Q: An arginine on a target helix meets side chains and backbone from across this minibinder. The target is a stress-response A/B barrel domain-containing protein from the Terrabacteria group.

Target sequence: MIHHVVSWTVREDLDRTATIEHVRELLTGLVGTIGSIRSLEVVDNVAYPGKNQDLAVVATFDDLAGLDEYQFHPDHQAAAAEIRELVTGRAAIDWES

Starting binder, 91 residues: SLYLKKLLKELEILIEEVLEEVKKYATEDEMRFFRNVLGNILQGAEVEGDEEETEEVIEILGEIYRNFIKTKDVEKLKEEVKRLYKEFFKF

How do they fit together?

A: That arginine is target R84, touched by binder Q43 and V47 on helix 2, Y85 and F89 on helix 4, and F91 in the terminal loop. Both helices also rest against target F72. All structures and outcomes here are computed predictions, with no laboratory measurement behind them. Each step edits the template, meaning the best binder so far, and is compared with it.

Q: Is Q43I+F89H likely to harm binding?

A: Yes, it is predicted to be harmful. I43 rests against target A81 and R84 but loses glutamine's hydrogen bonds to R84, E85 and the A81 backbone. H89 loses a backbone hydrogen bond to target R84, and binder K82 loses its salt bridge to target D68. Neither edit can be blamed alone.

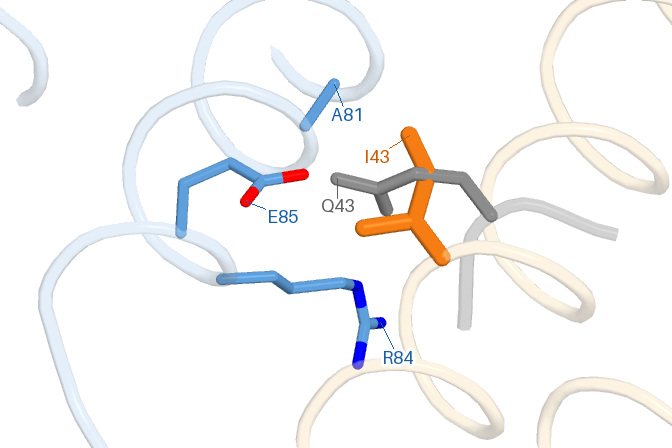
Q43I, with the old side chain gray, the new one orange, and target A81, R84 and E85 blue. In every panel, a dashed line is a polar contact in that particular model; the description keeps to bonds found in a majority of the models.

Q: What would you anticipate from K82I, on helix 4?

A: A decline in predicted binding. Isoleucine still lies against target F72 but cannot form lysine's salt bridge with D68, which suggests that the charge matters.

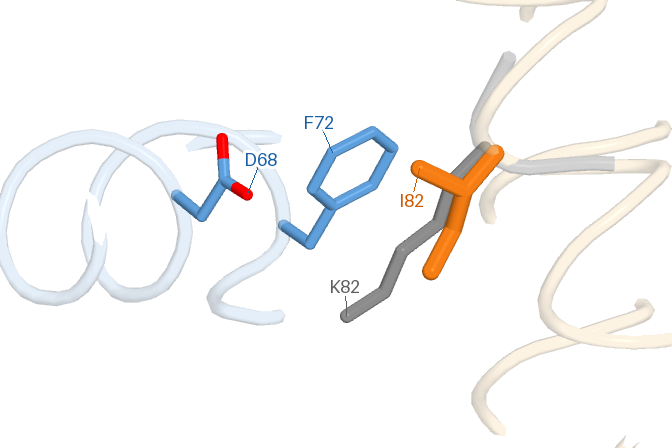
K82I beside target D68 and F72.

Q: Which should bind more tightly, K82L or the template?

A: The template, by a wide predicted margin. Leucine also cannot pair with target D68, but this variant has no reliable placement, so contacts cannot explain why it fares worse than isoleucine.

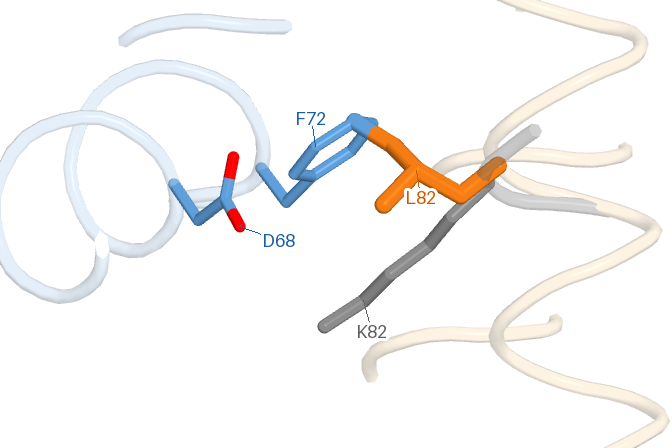
K82L with target D68 and F72.

Q: Is N40S, on helix 2, likely to hurt?

A: Yes, weaker binding is expected. Asparagine hydrogen-bonds to both the side chain and backbone of target Q77. Serine keeps only the side-chain bond, probably because it is too short to reach both.

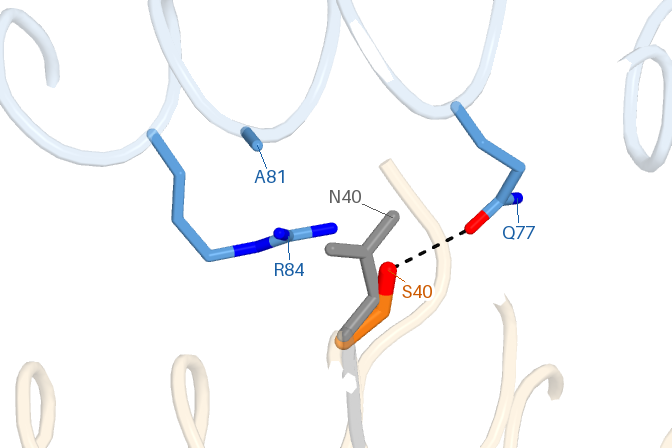
N40S near target Q77, A81 and R84.

Q: What would you expect from V47Y+Y85M?

A: A large predicted decline. In the template, both positions touch target R84, and binder Y85 also lies against target F72. The variant finds no dependable binding arrangement, and the two edits' effects cannot be separated.

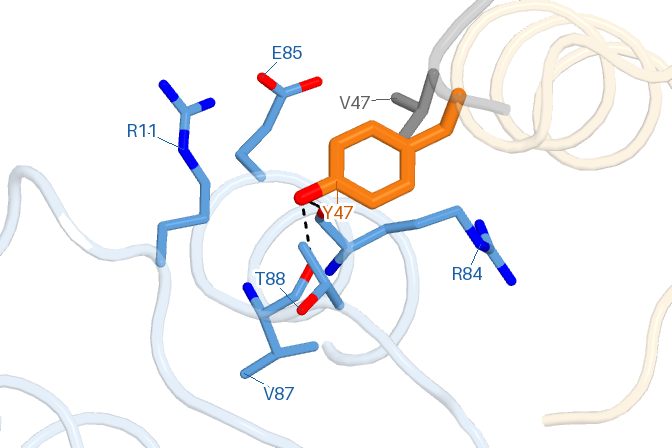
V47Y with target R11, R84, E85, V87 and T88.

Q: How does V47E compare with the template?

A: The template is predicted to bind more tightly. E47 trades packing against target R84 for a salt bridge with R11, and binder N36 gains contact with target Q77. However, binder Q43, K82 and Y85 lose polar links to target E85, D68 and R84, respectively. Those losses seem to outweigh the gains.

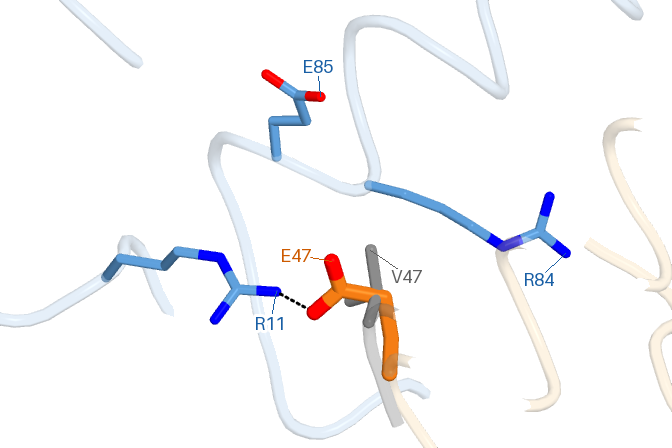
V47E among target R11, R84 and E85.

Q: Is F91S, at the binder's C-terminus, likely to be harmful?

A: Yes, modelled binding weakens. Phenylalanine nestles among target W8, H76, A80, I83 and R84, while its backbone hydrogen-bonds to Q71. Serine only grazes target R90, and binder F89 loses its backbone bond to target R84. A small polar side chain probably leaves this largely hydrophobic pocket unfilled.

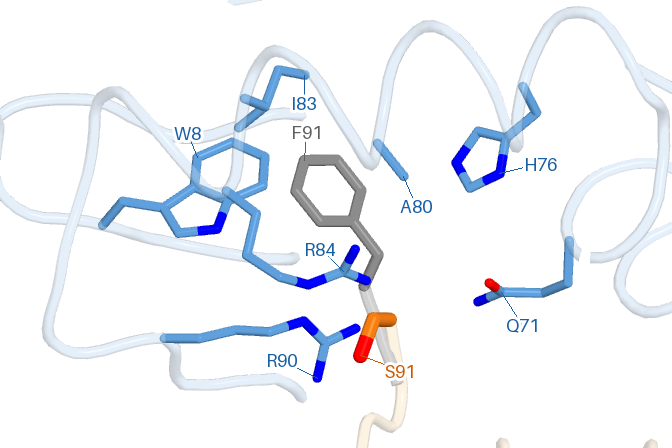
F91S with target W8, Q71, H76, A80, I83, R84 and R90.

Q: What outcome would you anticipate for Y85K, on helix 4?

A: A steep fall in predicted binding, with the binder's placement left uncertain. Tyrosine offers a ring to target F72 and a hydrogen bond to R84. Lysine lacks the ring and may repel that arginine.

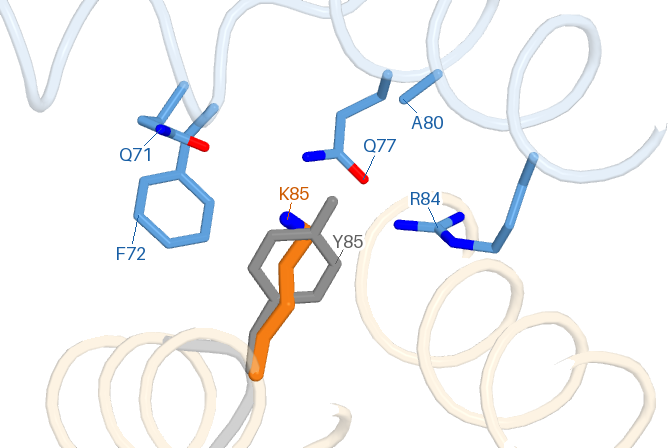
Y85K laid onto the template's pose, with target Q71, F72, Q77, A80 and R84.

Q: Between Q43E and the template, which should hold the target more tightly?

A: The template is predicted to, by far. Glutamate has nearly glutamine's shape, yet it merely brushes target A81 and R84, and the hydrogen bonds at this position disappear. Binder Y85 and F89 also lose their bonds to target R84, and binder F91 its bond to target Q71. A likely reason is that glutamate cannot donate hydrogen bonds to the target's A81 backbone or E85, and shares the latter's negative charge.

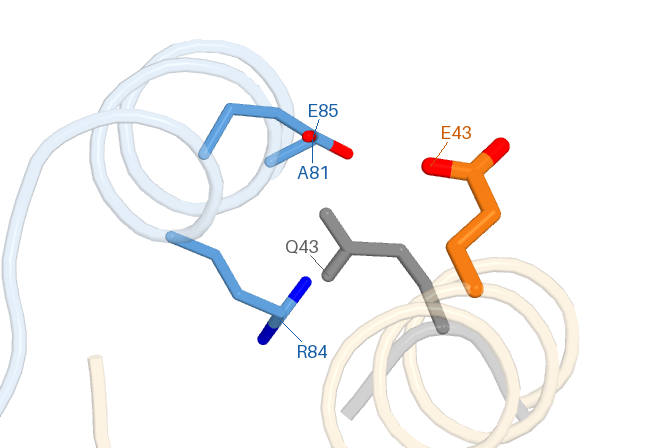
Q43E beside target A81, R84 and E85.

Q: Is Y85H likely to weaken binding?

A: Yes, a large loss is expected, and no trustworthy bound arrangement emerges. Histidine is aromatic, but it is shorter and more polar than tyrosine, so it may be unable to cover target F72 while reaching R84.

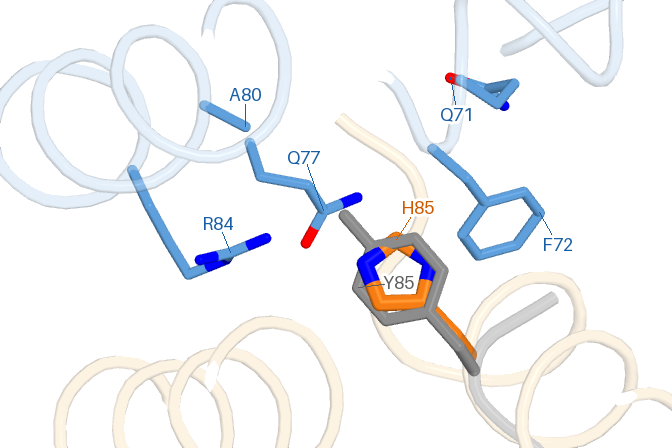
Y85H with target Q71, F72, Q77, A80 and R84.

Q: What should happen with N40S+K82D?

A: Predicted binding drops sharply, and the complex is too uncertain to read contacts from. N40S is already unfavorable alone, and K82D replaces the lysine that pairs with target D68 by a like charge. Repulsion plausibly adds to the damage, though no step tests K82D by itself.

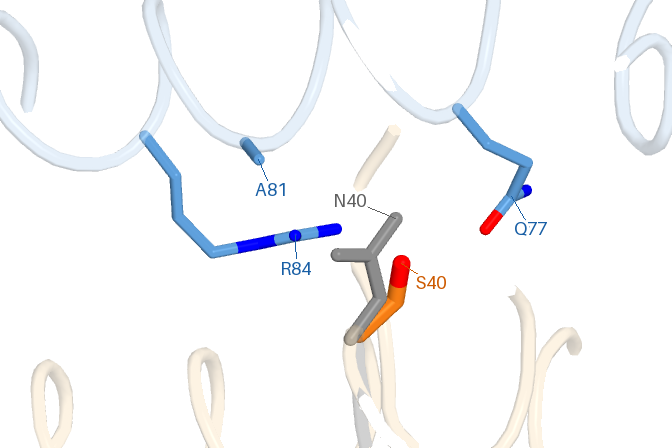
N40S, with the variant laid onto the template's pose, near target Q77, A81 and R84.

Q: Compare F33Y, on helix 2, with the template. Which should bind better?

A: The template, and the computed gap is large. Both rings lie against target F72, so the contacts do not explain it. The added hydroxyl may be hard to accommodate there.

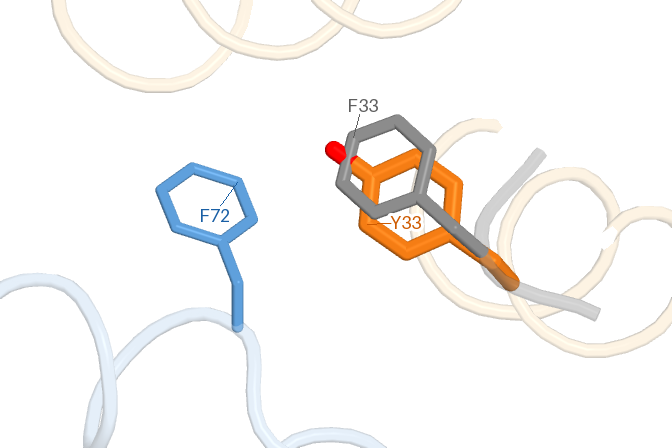
F33Y next to target F72.

Q: Would you expect Q43W to do harm?

A: Yes, the predicted harm is severe. Tryptophan still leans on target R84 but makes none of glutamine's hydrogen bonds, and binder Y85 loses its bond to that arginine. As with isoleucine and glutamate, the missing amide seems to be the problem.

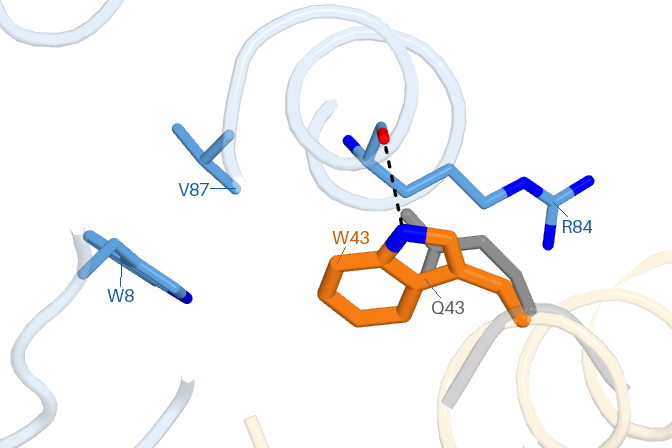
Q43W, with the old binder laid onto the new pose, near target W8, R84 and V87.

Q: What would you anticipate from F91D?

A: A decline in modelled binding. Aspartate keeps the backbone bond to target Q71 and forms salt bridges with R84 and R90, but gives up the packing around W8, A80 and I83. Charge pairing apparently cannot make up for vacating the pocket.

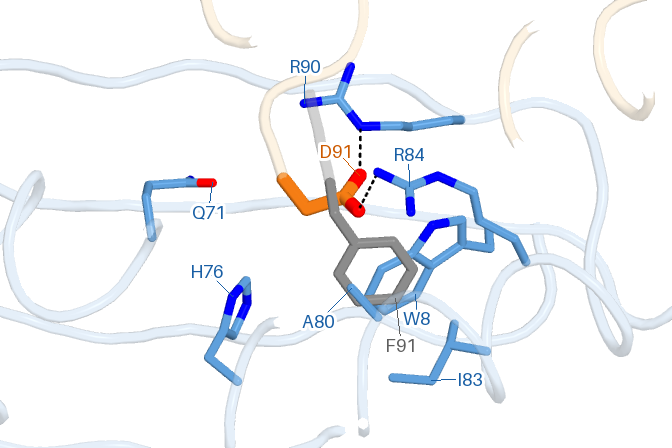
F91D among target W8, Q71, H76, A80, I83, R84 and R90.

Q: Which should bind more tightly, V47L+K90D or the template?

A: The variant is predicted to, and it becomes the new template. The longer L47 keeps contact with target R84 and extends to E85. In the terminal loop, binder K90 sits close to target R90, positive beside positive. Aspartate turns that into a salt bridge while keeping the packing and backbone hydrogen bond. Binder N36 also gains contact with target Q77. Both edits make chemical sense, but their shares of the gain are unknown.

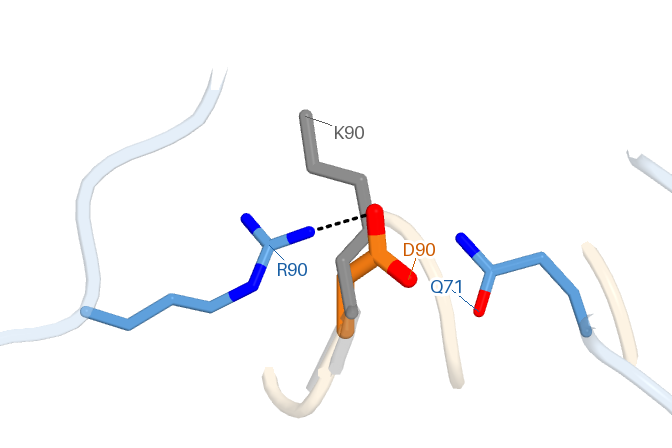
K90D beside target Q71 and R90.

Q: Is R32Q, on helix 2, likely to be harmful?

A: No, it is predicted to help, and it joins V47L+K90D in the template. Arginine rests against target P74, whereas glutamine has no lasting contact with the target. That contact seems dispensable, but its loss does not explain the gain.

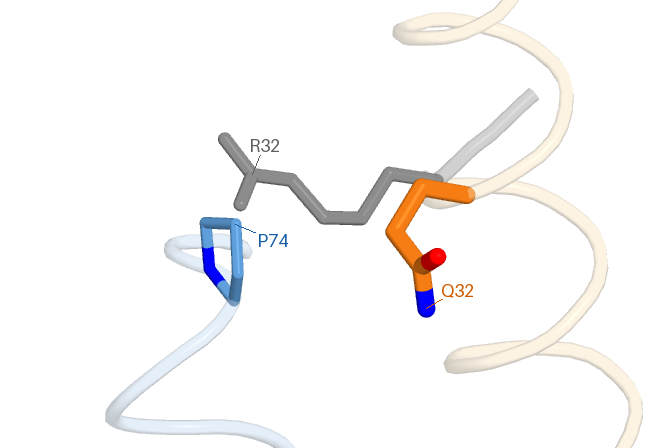
R32Q near target P74.

Q: What outcome would you expect from F91I?

A: An improvement in predicted binding, so the template takes this edit too. Going into this step, binder F91 touches target W8, A80, I83, R84 and V87. Isoleucine keeps all but V87. Unlike serine and aspartate, it preserves the hydrophobic packing, so a ring appears unnecessary. It may fit more comfortably, though the contacts do not show why it does better.

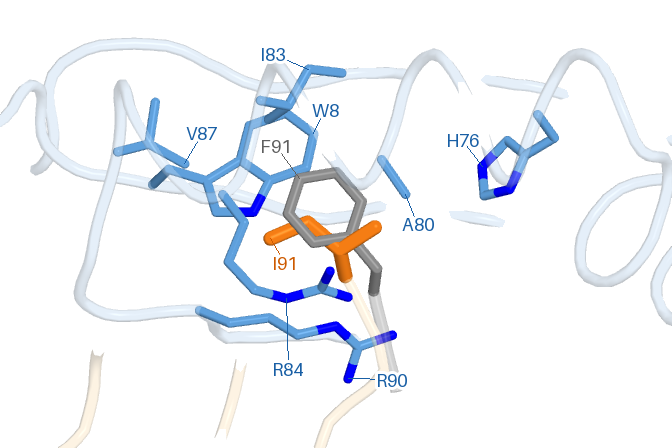
F91I with target W8, H76, A80, I83, R84, V87 and R90.

Q: How does F33S+K86R compare with the template?

A: The template is expected to bind more tightly, so neither edit is kept. S33 loses phenylalanine's contact with target F72. On helix 4, R86 still lies against target F72 but lacks lysine's salt bridge to D68. Either loss, or both, could be responsible.

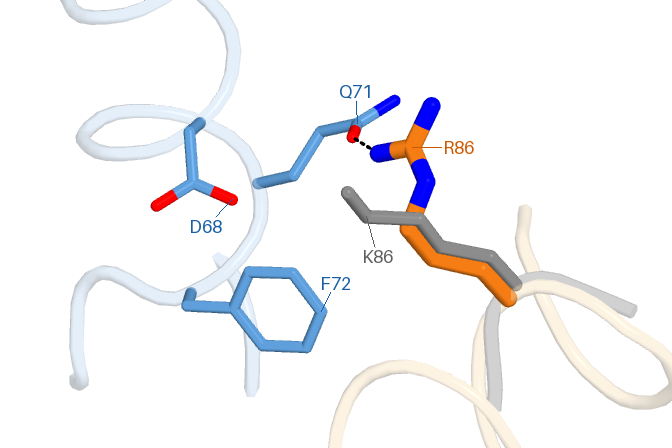
K86R with target D68, Q71 and F72.

Q: Which design is best overall?

A: The one carrying R32Q+V47L+K90D+F91I. It is predicted to bind far better than the starting binder, and its interface is modelled with confidence.

Final binder: SLYLKKLLKELEILIEEVLEEVKKYATEDEMQFFRNVLGNILQGAELEGDEEETEEVIEILGEIYRNFIKTKDVEKLKEEVKRLYKEFFDI

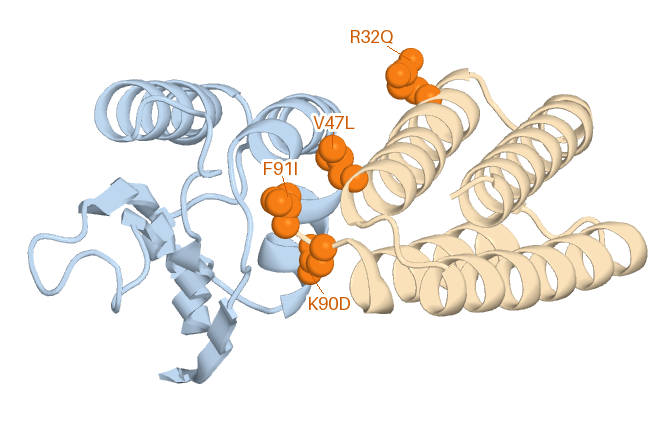
The final complex, with the target pale blue, the binder pale orange, and side chains that differ from the start as orange spheres.

Q: What does this target want from a binder?

A: The predictions favor covering target F72 with binder F33, V37 and Y85, alongside lysines at 82 and 86 that pair with target D68. They favor amides at binder N40, which bonds to target Q77, and at binder Q43, which bonds to target A81, R84 and E85. Binder Y85 and the F89 backbone also hold target R84. Binder position 91 does best with a hydrophobic side chain, isoleucine above phenylalanine, in the pocket by target W8. Leucine at 47 and an aspartate at 90 facing target R90 are favored as a pair, and glutamine is preferred to arginine at 32.

The predictions disfavor replacing binder Q43 or Y85, shortening N40, removing the positive charge at 82, adding a hydroxyl to F33, or making 91 small and polar. They also argue against gaining a salt bridge at the cost of existing packing, as V47E and F91D do.